The target was adenosylcobinamide kinase from an uncultured Clostridium species.

Target sequence: MILITGGAFQGKRTYAMEHFQLTADDFVNGADCAEADLFQAKAVTDFQEYVRRVLKEGGDASTLAETLYTENPDILVITNELGSGVIPADPFDRQWREASGRAACDLAKYAVEVYRVVCGIGTVIKE

Starting minibinder sequence: SKEEMLEAILEQLENALEASRLNLARQIKEGKATEPIVLSIVEEAMEAVKYYGEQMEEVLNAN

Modelled complex:
């Protein structure tokens, strides 16, 4: 498993394509993919949006990282850092921010490599 | 206030577009601006415009 994190719209997907030799077709999008697609994909972008969908459906987000690692241990996961800035006023956005942060921490434990991307430049956080 | 919220959203959009511009400029300078890379950067910039445009619309429509 590889984890790529960073602020929204920082070029994380482009960094993954360049650094890991992936093409646009290698990605599923967390905003609209099926769960089965996650288990078969080389990479997923916007994983925080998949967390959001699980929460909106009343599901349990606490096991998402473990399930993904168990079913697809080689996946490259791209997620936004939601914890940089002001705490949201909306209770659901707070729940989402917290659940996404926990999922990212759990993914970072499973990942063999972790990168942070700013303006398209990746920094190795774990290797 | 609505004005402060709109200004904050606009600043976030400007920062996102600047990040895309810097990334593309670097790829060009380094000789790495292949079609898939350029399309990926441009698509992300368009997504940012759409995302922050929708946030500004929500602020304008709030009571």
């Amino acid at each position: 498993m590889i984890l790529i994190t960073g602020g929204a719209f920082q070029g994380k997907r482009t960094y993954a394509m360049e650094h890991f030799q992936l093409t646009a077709d290698d990605f599923v999008n967390g905003a609209d993919c099926a769960e089965a697609d996650l288990f078969q994909a080389k990479a997923v972008t916007d994983f925080q949006e998949y967390v959001r969908r699980v929460l909106k459906e009343g599901g349990d987000a606490s096991t998402l990282a473990e399930t993904l690692y168990t079913e697809n241990p080689d996946i490259l996961v791209i997620t936004n850092e939601l914890g940089s800035g002001v705490i949201p006023a909306d209770p659901f956005d707070r729940q989402w921010r917290e659940a996404s942060g926990r999922a990212a921490c759990d993914l970072a434990k499973y990942a063999v490599e972790v990168y942070r991307v700013v303006c398209g430049i990746g920094t190795v956080i774990k290797e | 206030s609505k004005e402060e919220m709109l200004e904050a959203i606009l600043e976030q959009l400007e920062n996102a577009l600047e990040a895309s511009r810097l990334n593309l400029a670097r790829q060009i300078k380094e000789g790495k601006a292949t079609e898939p890379i350029v399309l990926s950067i441009v698509e992300e910039a368009m997504e940012a415009v759409k995302y922050y445009g929708e946030q500004m619309e929500e602020v304008l429509n709030a009571n």

All structures and effects on binding described here were computed rather than measured.

The first variant carried Ile37→Thr in helix 2 of the binder, where isoleucine had rested against target Thr14 and Glu18. The replacement was predicted to weaken binding, so the starting sequence remained the working design. Threonine only grazed target Thr14, binder Lys32 lost its salt bridge to target Glu18, and binder Ser40 came away from target Met17. The smaller, more polar side chain probably covered this stretch of target helix less well.

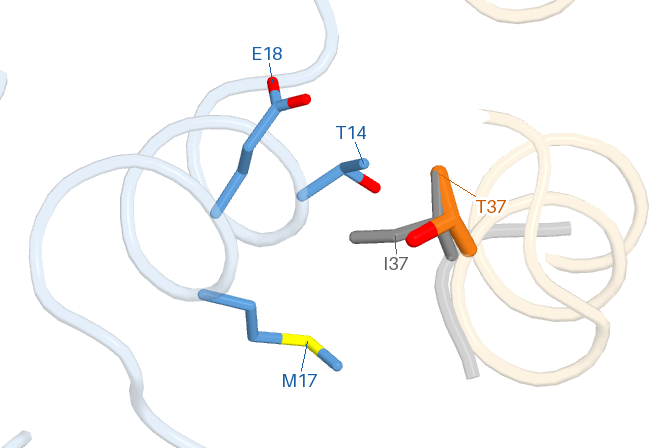
Ile37→Thr is shown beside target Thr14, Met17 and Glu18, with the old side chain in gray, the new one in orange and target residues in blue. Throughout, dashed lines are the polar contacts of just the one model drawn; a bond that most other predictions lack is treated as absent in the text.

Ser20→Ile changed a helix 1 residue that had made no consistent contact with the target. The model indicated impaired binding, and serine was retained. Isoleucine merely brushed target Phe9, while binder Ser40 gained a hydrogen bond to target Arg13. These contacts did not explain the decline.

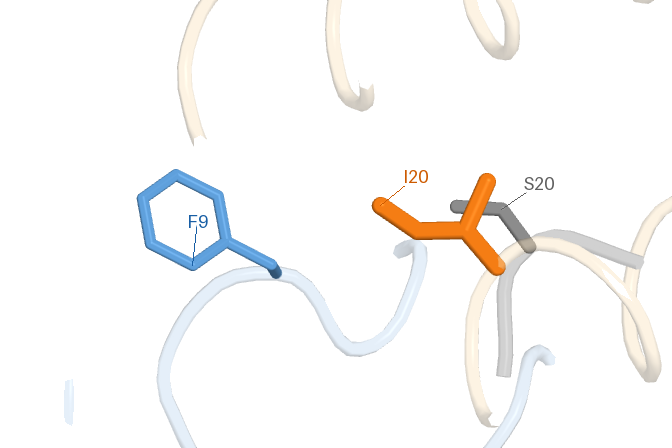
Ser20→Ile is shown with target Phe9.

Ser40→Pro replaced a helix 2 serine that had hydrogen-bonded to target Thr14 and lain against both that residue and Met17. The model expected binding to fall, and the variant was set aside. Proline kept only a marginal contact with Thr14, and the binder shifted, separating its Gln27 and Lys32 from target Glu18 and its Ile37 from target Thr14. Proline lacks both a hydroxyl and a backbone amide hydrogen, so it may have disturbed the helix as well as removing the bond to the target.

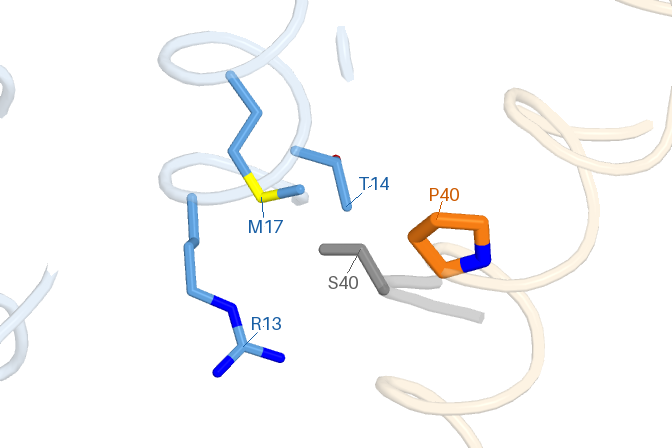
Ser40→Pro is shown with target Arg13, Thr14 and Met17.

Glu44→Arg reversed the charge of a helix 2 residue that had leaned on target Phe9 and hydrogen-bonded to the backbone of target Gly11. Predicted affinity went down, and glutamate stayed. Arginine still met Phe9 but made no bond to Gly11. The binder moved, bringing its Gln12 to target Gln10 and its Asn15 to target Val118 and Cys119, while its Asn23 and Arg26 lost contacts around target Gly120. A carboxylate can accept hydrogen bonds from backbone amides, a role that arginine probably could not fill.

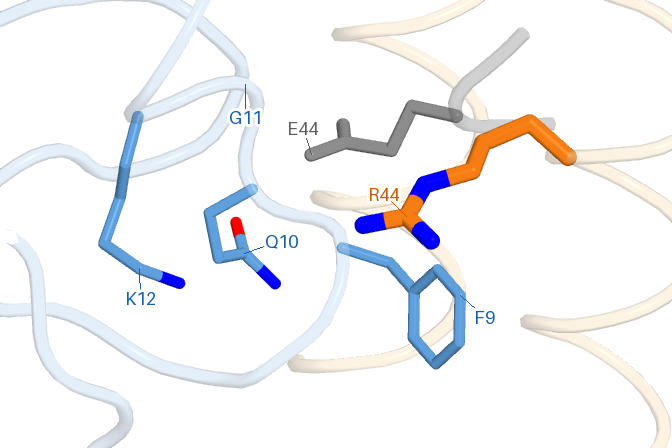
Glu44→Arg is shown with target Phe9, Gln10, Gly11 and Lys12.

The next variant combined Ile37→Asp, Glu43→Ala and Tyr51→Phe in helix 2. Ile37 had covered target Thr14 and Glu18, Glu43 had just reached target Arg13, and Tyr51 had lain against target Phe9. With these swapped in, the design became a far weaker binder in the prediction, and none was kept. Asp37 and Ala43 made no lasting target contact, whereas Phe51 met target Ala8 and Phe9. The binder shifted, exchanging contacts much as it had with Glu44→Arg. Placing aspartate near the negative charge of target Glu18 was a plausible cause, although its effect could not be separated from the others.

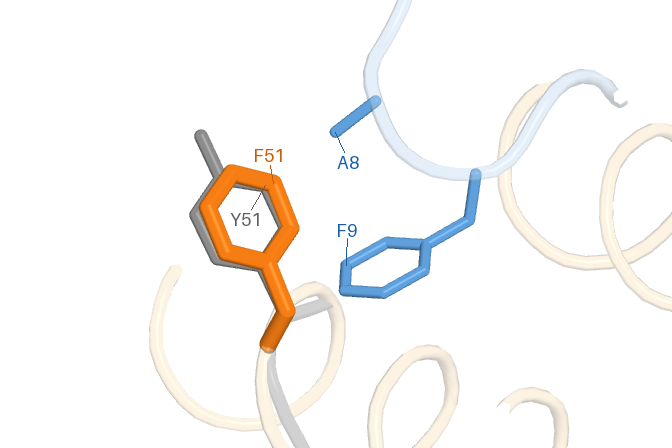
Tyr51→Phe is shown with target Ala8 and Phe9, with the old binder superimposed on the new pose.

Gln27→Tyr altered a helix 1 residue that had hydrogen-bonded to target Glu18. The replacement was predicted to strengthen binding, and this variant became the working design. Tyrosine gave up the hydrogen bond and instead lay against target Thr14 and Glu18. Its broad ring probably gained more by covering the carbon atoms of these side chains than the flexible glutamine had gained from its polar contact.

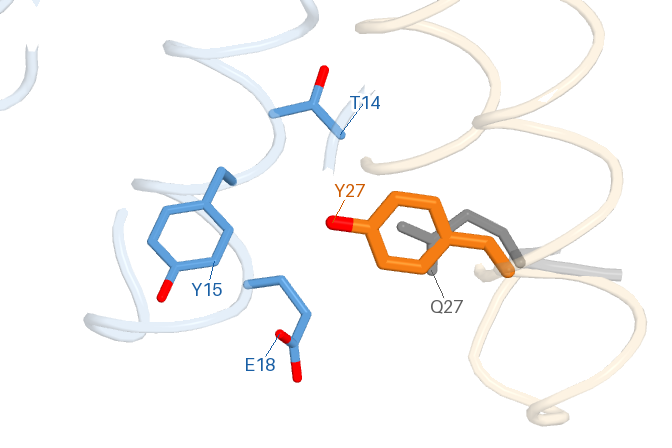
Gln27→Tyr is shown with target Thr14, Tyr15 and Glu18.

On this background, Ile37→Arg put a long, positive side chain in place of the isoleucine that sat against target Thr14 and Glu18. The model reported severely impaired binding, so isoleucine was retained. Arginine found no steady partner, despite the opposite charge of Glu18. Binder Ala19 gained contact with target Gln10, but the links from binder Arg26, Lys32 and Ser40 to target Cys119, Glu18 and Met17, respectively, were lost. Together with the threonine and aspartate variants, this suggested that position 37 needed a nonpolar side chain of suitable shape.

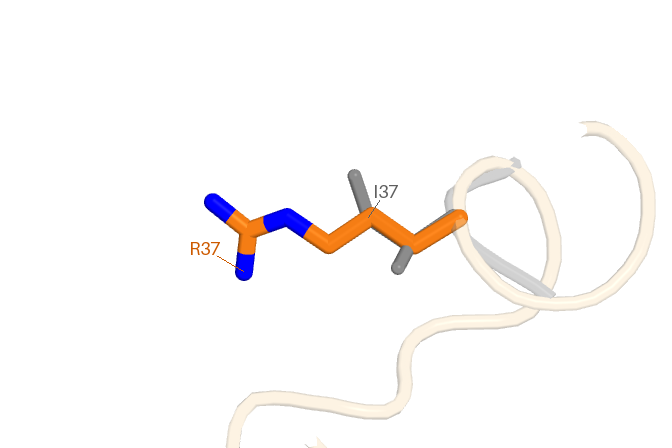
Ile37→Arg is shown with the old binder superimposed on the new pose and no target residue near enough to be drawn.

Asn23→Ile changed a helix 1 residue that had nestled against target Cys119 and Gly120. The model expected binding to rise, and Ile23 joined Tyr27 in the working design. Isoleucine kept the same partners, while binder Leu22 took over from Ala19 against Cys119. Binder Ser40 gained a hydrogen bond to target Arg13, and binder Arg26 lost its bond to the Gly120 backbone. A hydrophobic side chain probably suited this cysteine and glycine surface better than an amide, which is costly to withdraw from water.

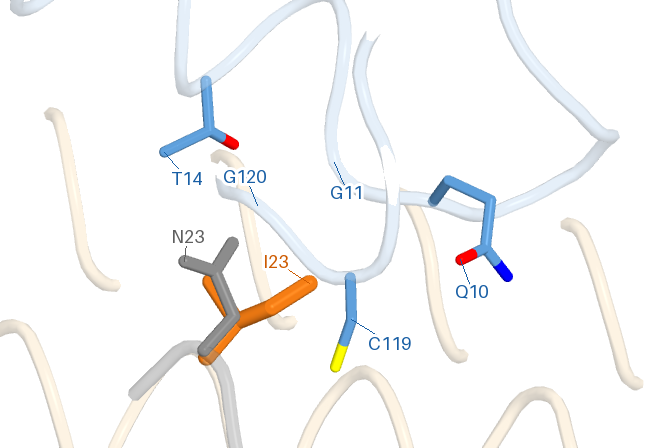
Asn23→Ile is shown with target Gln10, Gly11, Thr14, Cys119 and Gly120.

Ser40→Tyr enlarged the binder serine, which now hydrogen-bonded to target Arg13 and Thr14 and touched Met17. Predicted affinity dropped sharply, and the replacement was discarded. The binder could not be placed reliably on the target, so no new contacts could be assigned. The ring may have been too large for a site where the binder and target helices came close together.

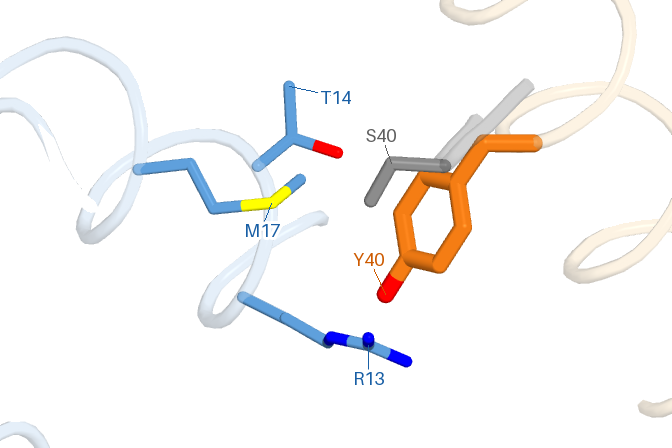
Ser40→Tyr is shown with target Arg13, Thr14 and Met17.

Ile23→Ser, Arg26→Ile and Ala48→Ile were made together. Ile23 had covered target Cys119 and Gly120, Arg26 had bonded to the Cys119 backbone and rested on target Ile121, and Ala48 in helix 2 had touched target Phe9. The combination gave a much weaker predicted binder and was not kept. Ser23 scarcely reached its partners, while Ile26 kept the Ile121 contact without the hydrogen bond. Ile48 still met Phe9, but binder Ala16 no longer did. Lost packing at position 23 and crowding around Phe9 could each have contributed.

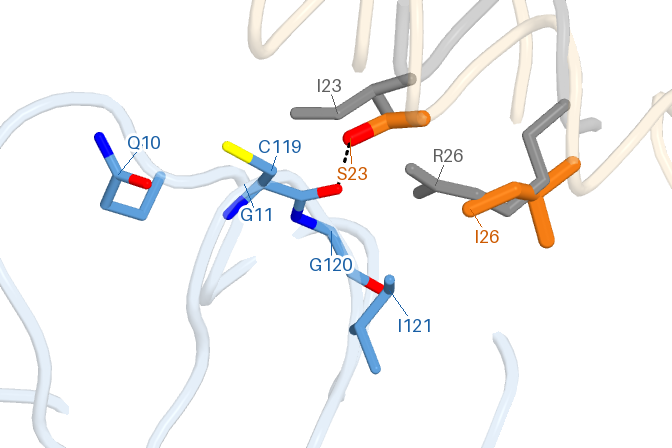
Ile23→Ser and Arg26→Ile are shown with target Gln10, Gly11, Cys119, Gly120 and Ile121.

Asn15→Asp, Ala19→Val and Arg26→Lys were combined in helix 1. Asn15 had made no regular target contact, Ala19 had skimmed target Phe9, Gln10 and Cys119, and Arg26 had engaged target Ile121 and the Cys119 backbone. The set was predicted to strengthen binding, and all three entered the working design. Asp15 still had no steady partner, Val19 settled against Gln10 and Cys119, and Lys26 lay along target Gly120 and Ile121 without the former hydrogen bond. Valine may have filled space that alanine left open, but no variant isolated any one of these replacements.

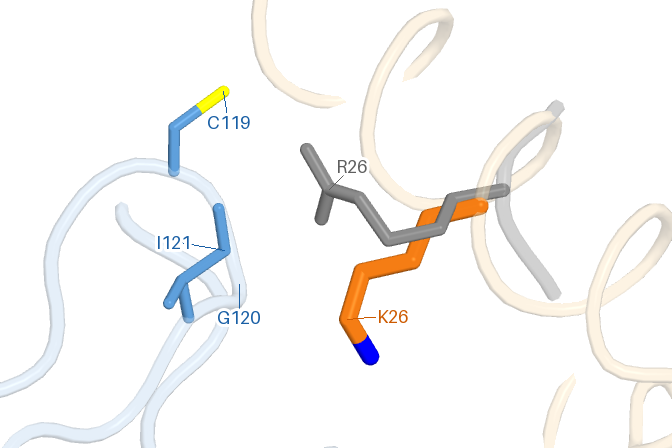
Arg26→Lys is shown with target Cys119, Gly120 and Ile121.

Another variant carried Ile23→Ser, Tyr27→Thr and Tyr51→Phe. Ile23 had contacted target Cys119 and Gly120, Tyr27 had covered target Thr14 and Glu18, and Tyr51 had met target Phe9. The model indicated greatly impaired binding, and the working design was unchanged. Ser23 only brushed Gly120 and Thr27 hardly reached Glu18, although Phe51 stayed on Phe9. Binder Leu22 and Lys26 also lost their hold on target Cys119 to Ile121. Shortening the helix 1 side chains probably loosened that side of the interface, though a cost from Phe51 could not be excluded.

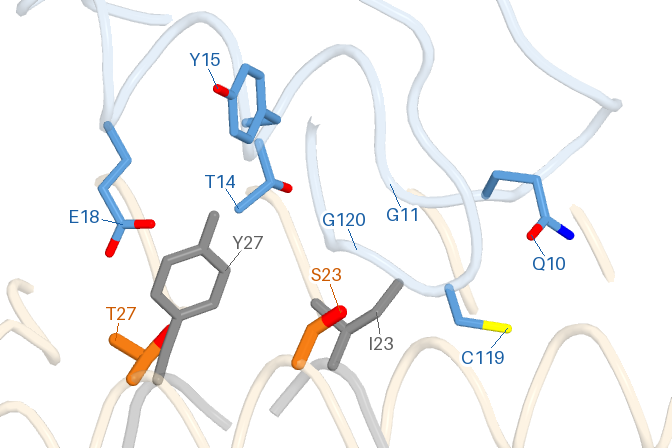
Ile23→Ser and Tyr27→Thr are shown with target residues including Thr14, Glu18, Cys119 and Gly120.

Lys26→Ile, Ser40→Lys and Tyr52→Leu came next. Lys26 had lain along target Gly120 and Ile121, Ser40 had bonded to target Arg13 and Thr14 while touching Met17, and Tyr52 in helix 2 had rested on target Phe9. The model expected binding to fall steeply, and none was carried forward. No dependable arrangement of the complex emerged, leaving no contacts to explain the result. As with tyrosine, lysine may have been too large for position 40, and it would have brought a positive charge near Arg13, but the other replacements may also have mattered.

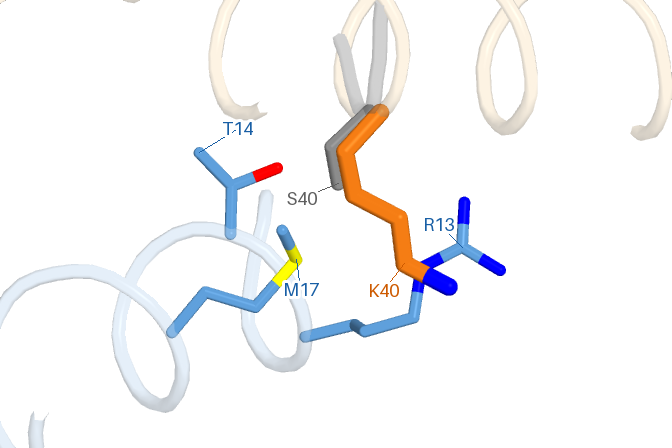
Ser40→Lys is shown with target Arg13, Thr14 and Met17, with the variant superimposed on the earlier design's pose.

Val19→Ile, Glu44→Gln and Ala48→Leu were then tested together. Val19 had touched target Gln10 and Cys119, Glu44 and Ala48 had both contacted target Phe9, and Glu44 had also bonded to the backbone of target Gly11. Predicted affinity went down substantially, and the variant was dropped. The new residues kept these partners, and Gln44 even added a hydrogen bond to the Phe9 backbone, but binder Ala16 lost contact with Phe9. The contacts alone hardly explained so large a decline. Ala16 had also disengaged in the Ile48 variant, hinting that bulk at position 48 held Phe9 away from it, and the missing charge at position 44 may have added to the cost.

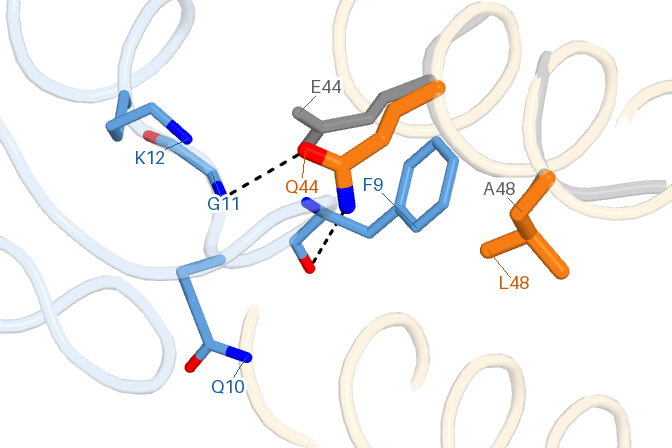
Glu44→Gln and Ala48→Leu are shown with target Phe9, Gln10, Gly11 and Lys12.

Ile41→Arg replaced a helix 2 residue that had pressed against target Thr14. With arginine swapped in, the design was predicted to bind far more weakly, so isoleucine stayed. Arginine kept the contact and added a hydrogen bond to Thr14, but binder Glu44 lost its bond to target Gly11, and binder Lys26 left target Gly120. Accommodating the long, charged side chain probably cost more in the surrounding interface than the new bond returned.

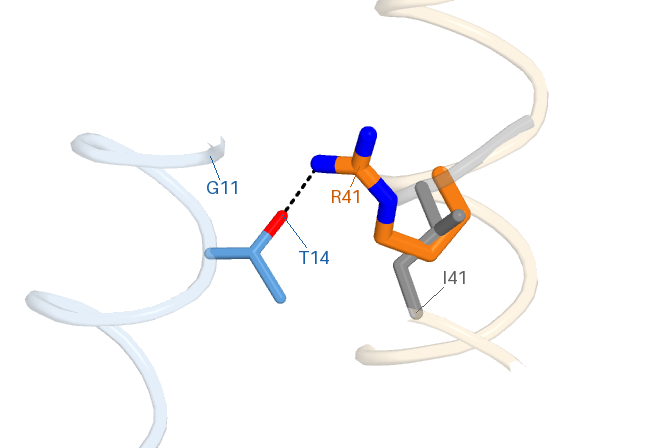
Ile41→Arg is shown with target Gly11 and Thr14.

Glu44→Arg was tried again in the current working design, where glutamate still touched target Phe9 and bonded to the backbone of target Gly11. The replacement was predicted to weaken binding greatly and was not adopted. This time the binder had no reliable position on the target. Both arginine variants, and the combination containing Gln44, were consistent with this target loop preferring a negatively charged hydrogen-bond acceptor.

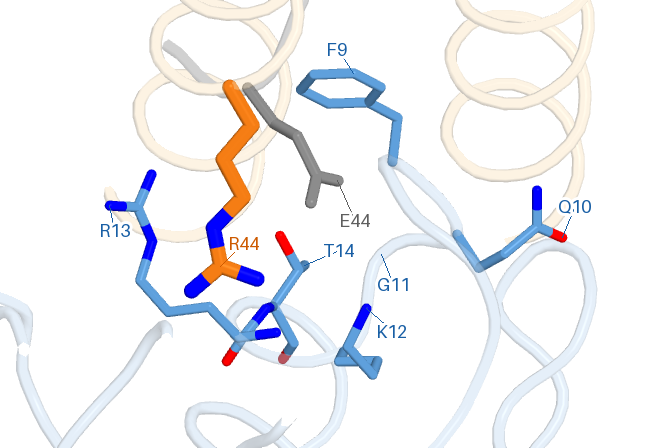
Glu44→Arg is shown with target Phe9 through Thr14, with the variant superimposed on the earlier design's pose.

The best design overall carried Asn15→Asp, Ala19→Val, Asn23→Ile, Arg26→Lys and Gln27→Tyr. It was predicted to bind far better than the starting design, and its interface was modelled with confidence.

Final sequence: SKEEMLEAILEQLEDALEVSRLILAKYIKEGKATEPIVLSIVEEAMEAVKYYGEQMEEVLNAN

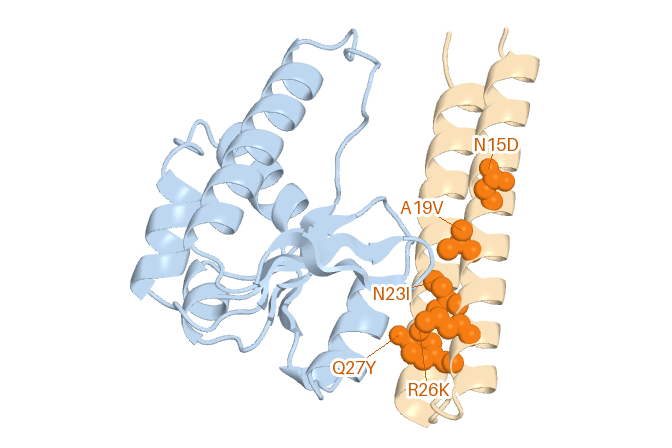
The whole final complex is shown with the target in pale blue, the binder in pale orange and the side chains that differ from the start as orange spheres.

The predictions favored a binder whose helix 1 presented substantial nonpolar surface. The clearest gains came from a branched hydrophobic residue, Ile23, against target Cys119 and Gly120, and an aromatic one, Tyr27, over target Thr14 and Glu18. Binder Val19, Leu22 and Lys26 extended the packing along target Cys119 to Ile121, although their separate contributions were not established.

On helix 2, the predictions favored isoleucine at positions 37 and 41 against target Thr14, a small hydrogen-bonding serine at position 40 beside target Arg13 and Thr14, and glutamate at position 44 for the backbone of target Gly11. Target Phe9 sat among the binder's small Ala16 and Ala48 and its aromatic Tyr51 and Tyr52. Salt bridges from binder Lys32 to target Glu18, and from binder Glu43 and Glu47 to target Arg13, completed the modelled interface.

The predictions argued against polar or charged residues at binder position 37, arginine at 41 or 44, proline or bulk at 40, and isoleucine at 20. With less certainty, because the evidence came from combined replacements, they also disfavored short polar residues at 23 and 27 and larger side chains at 48.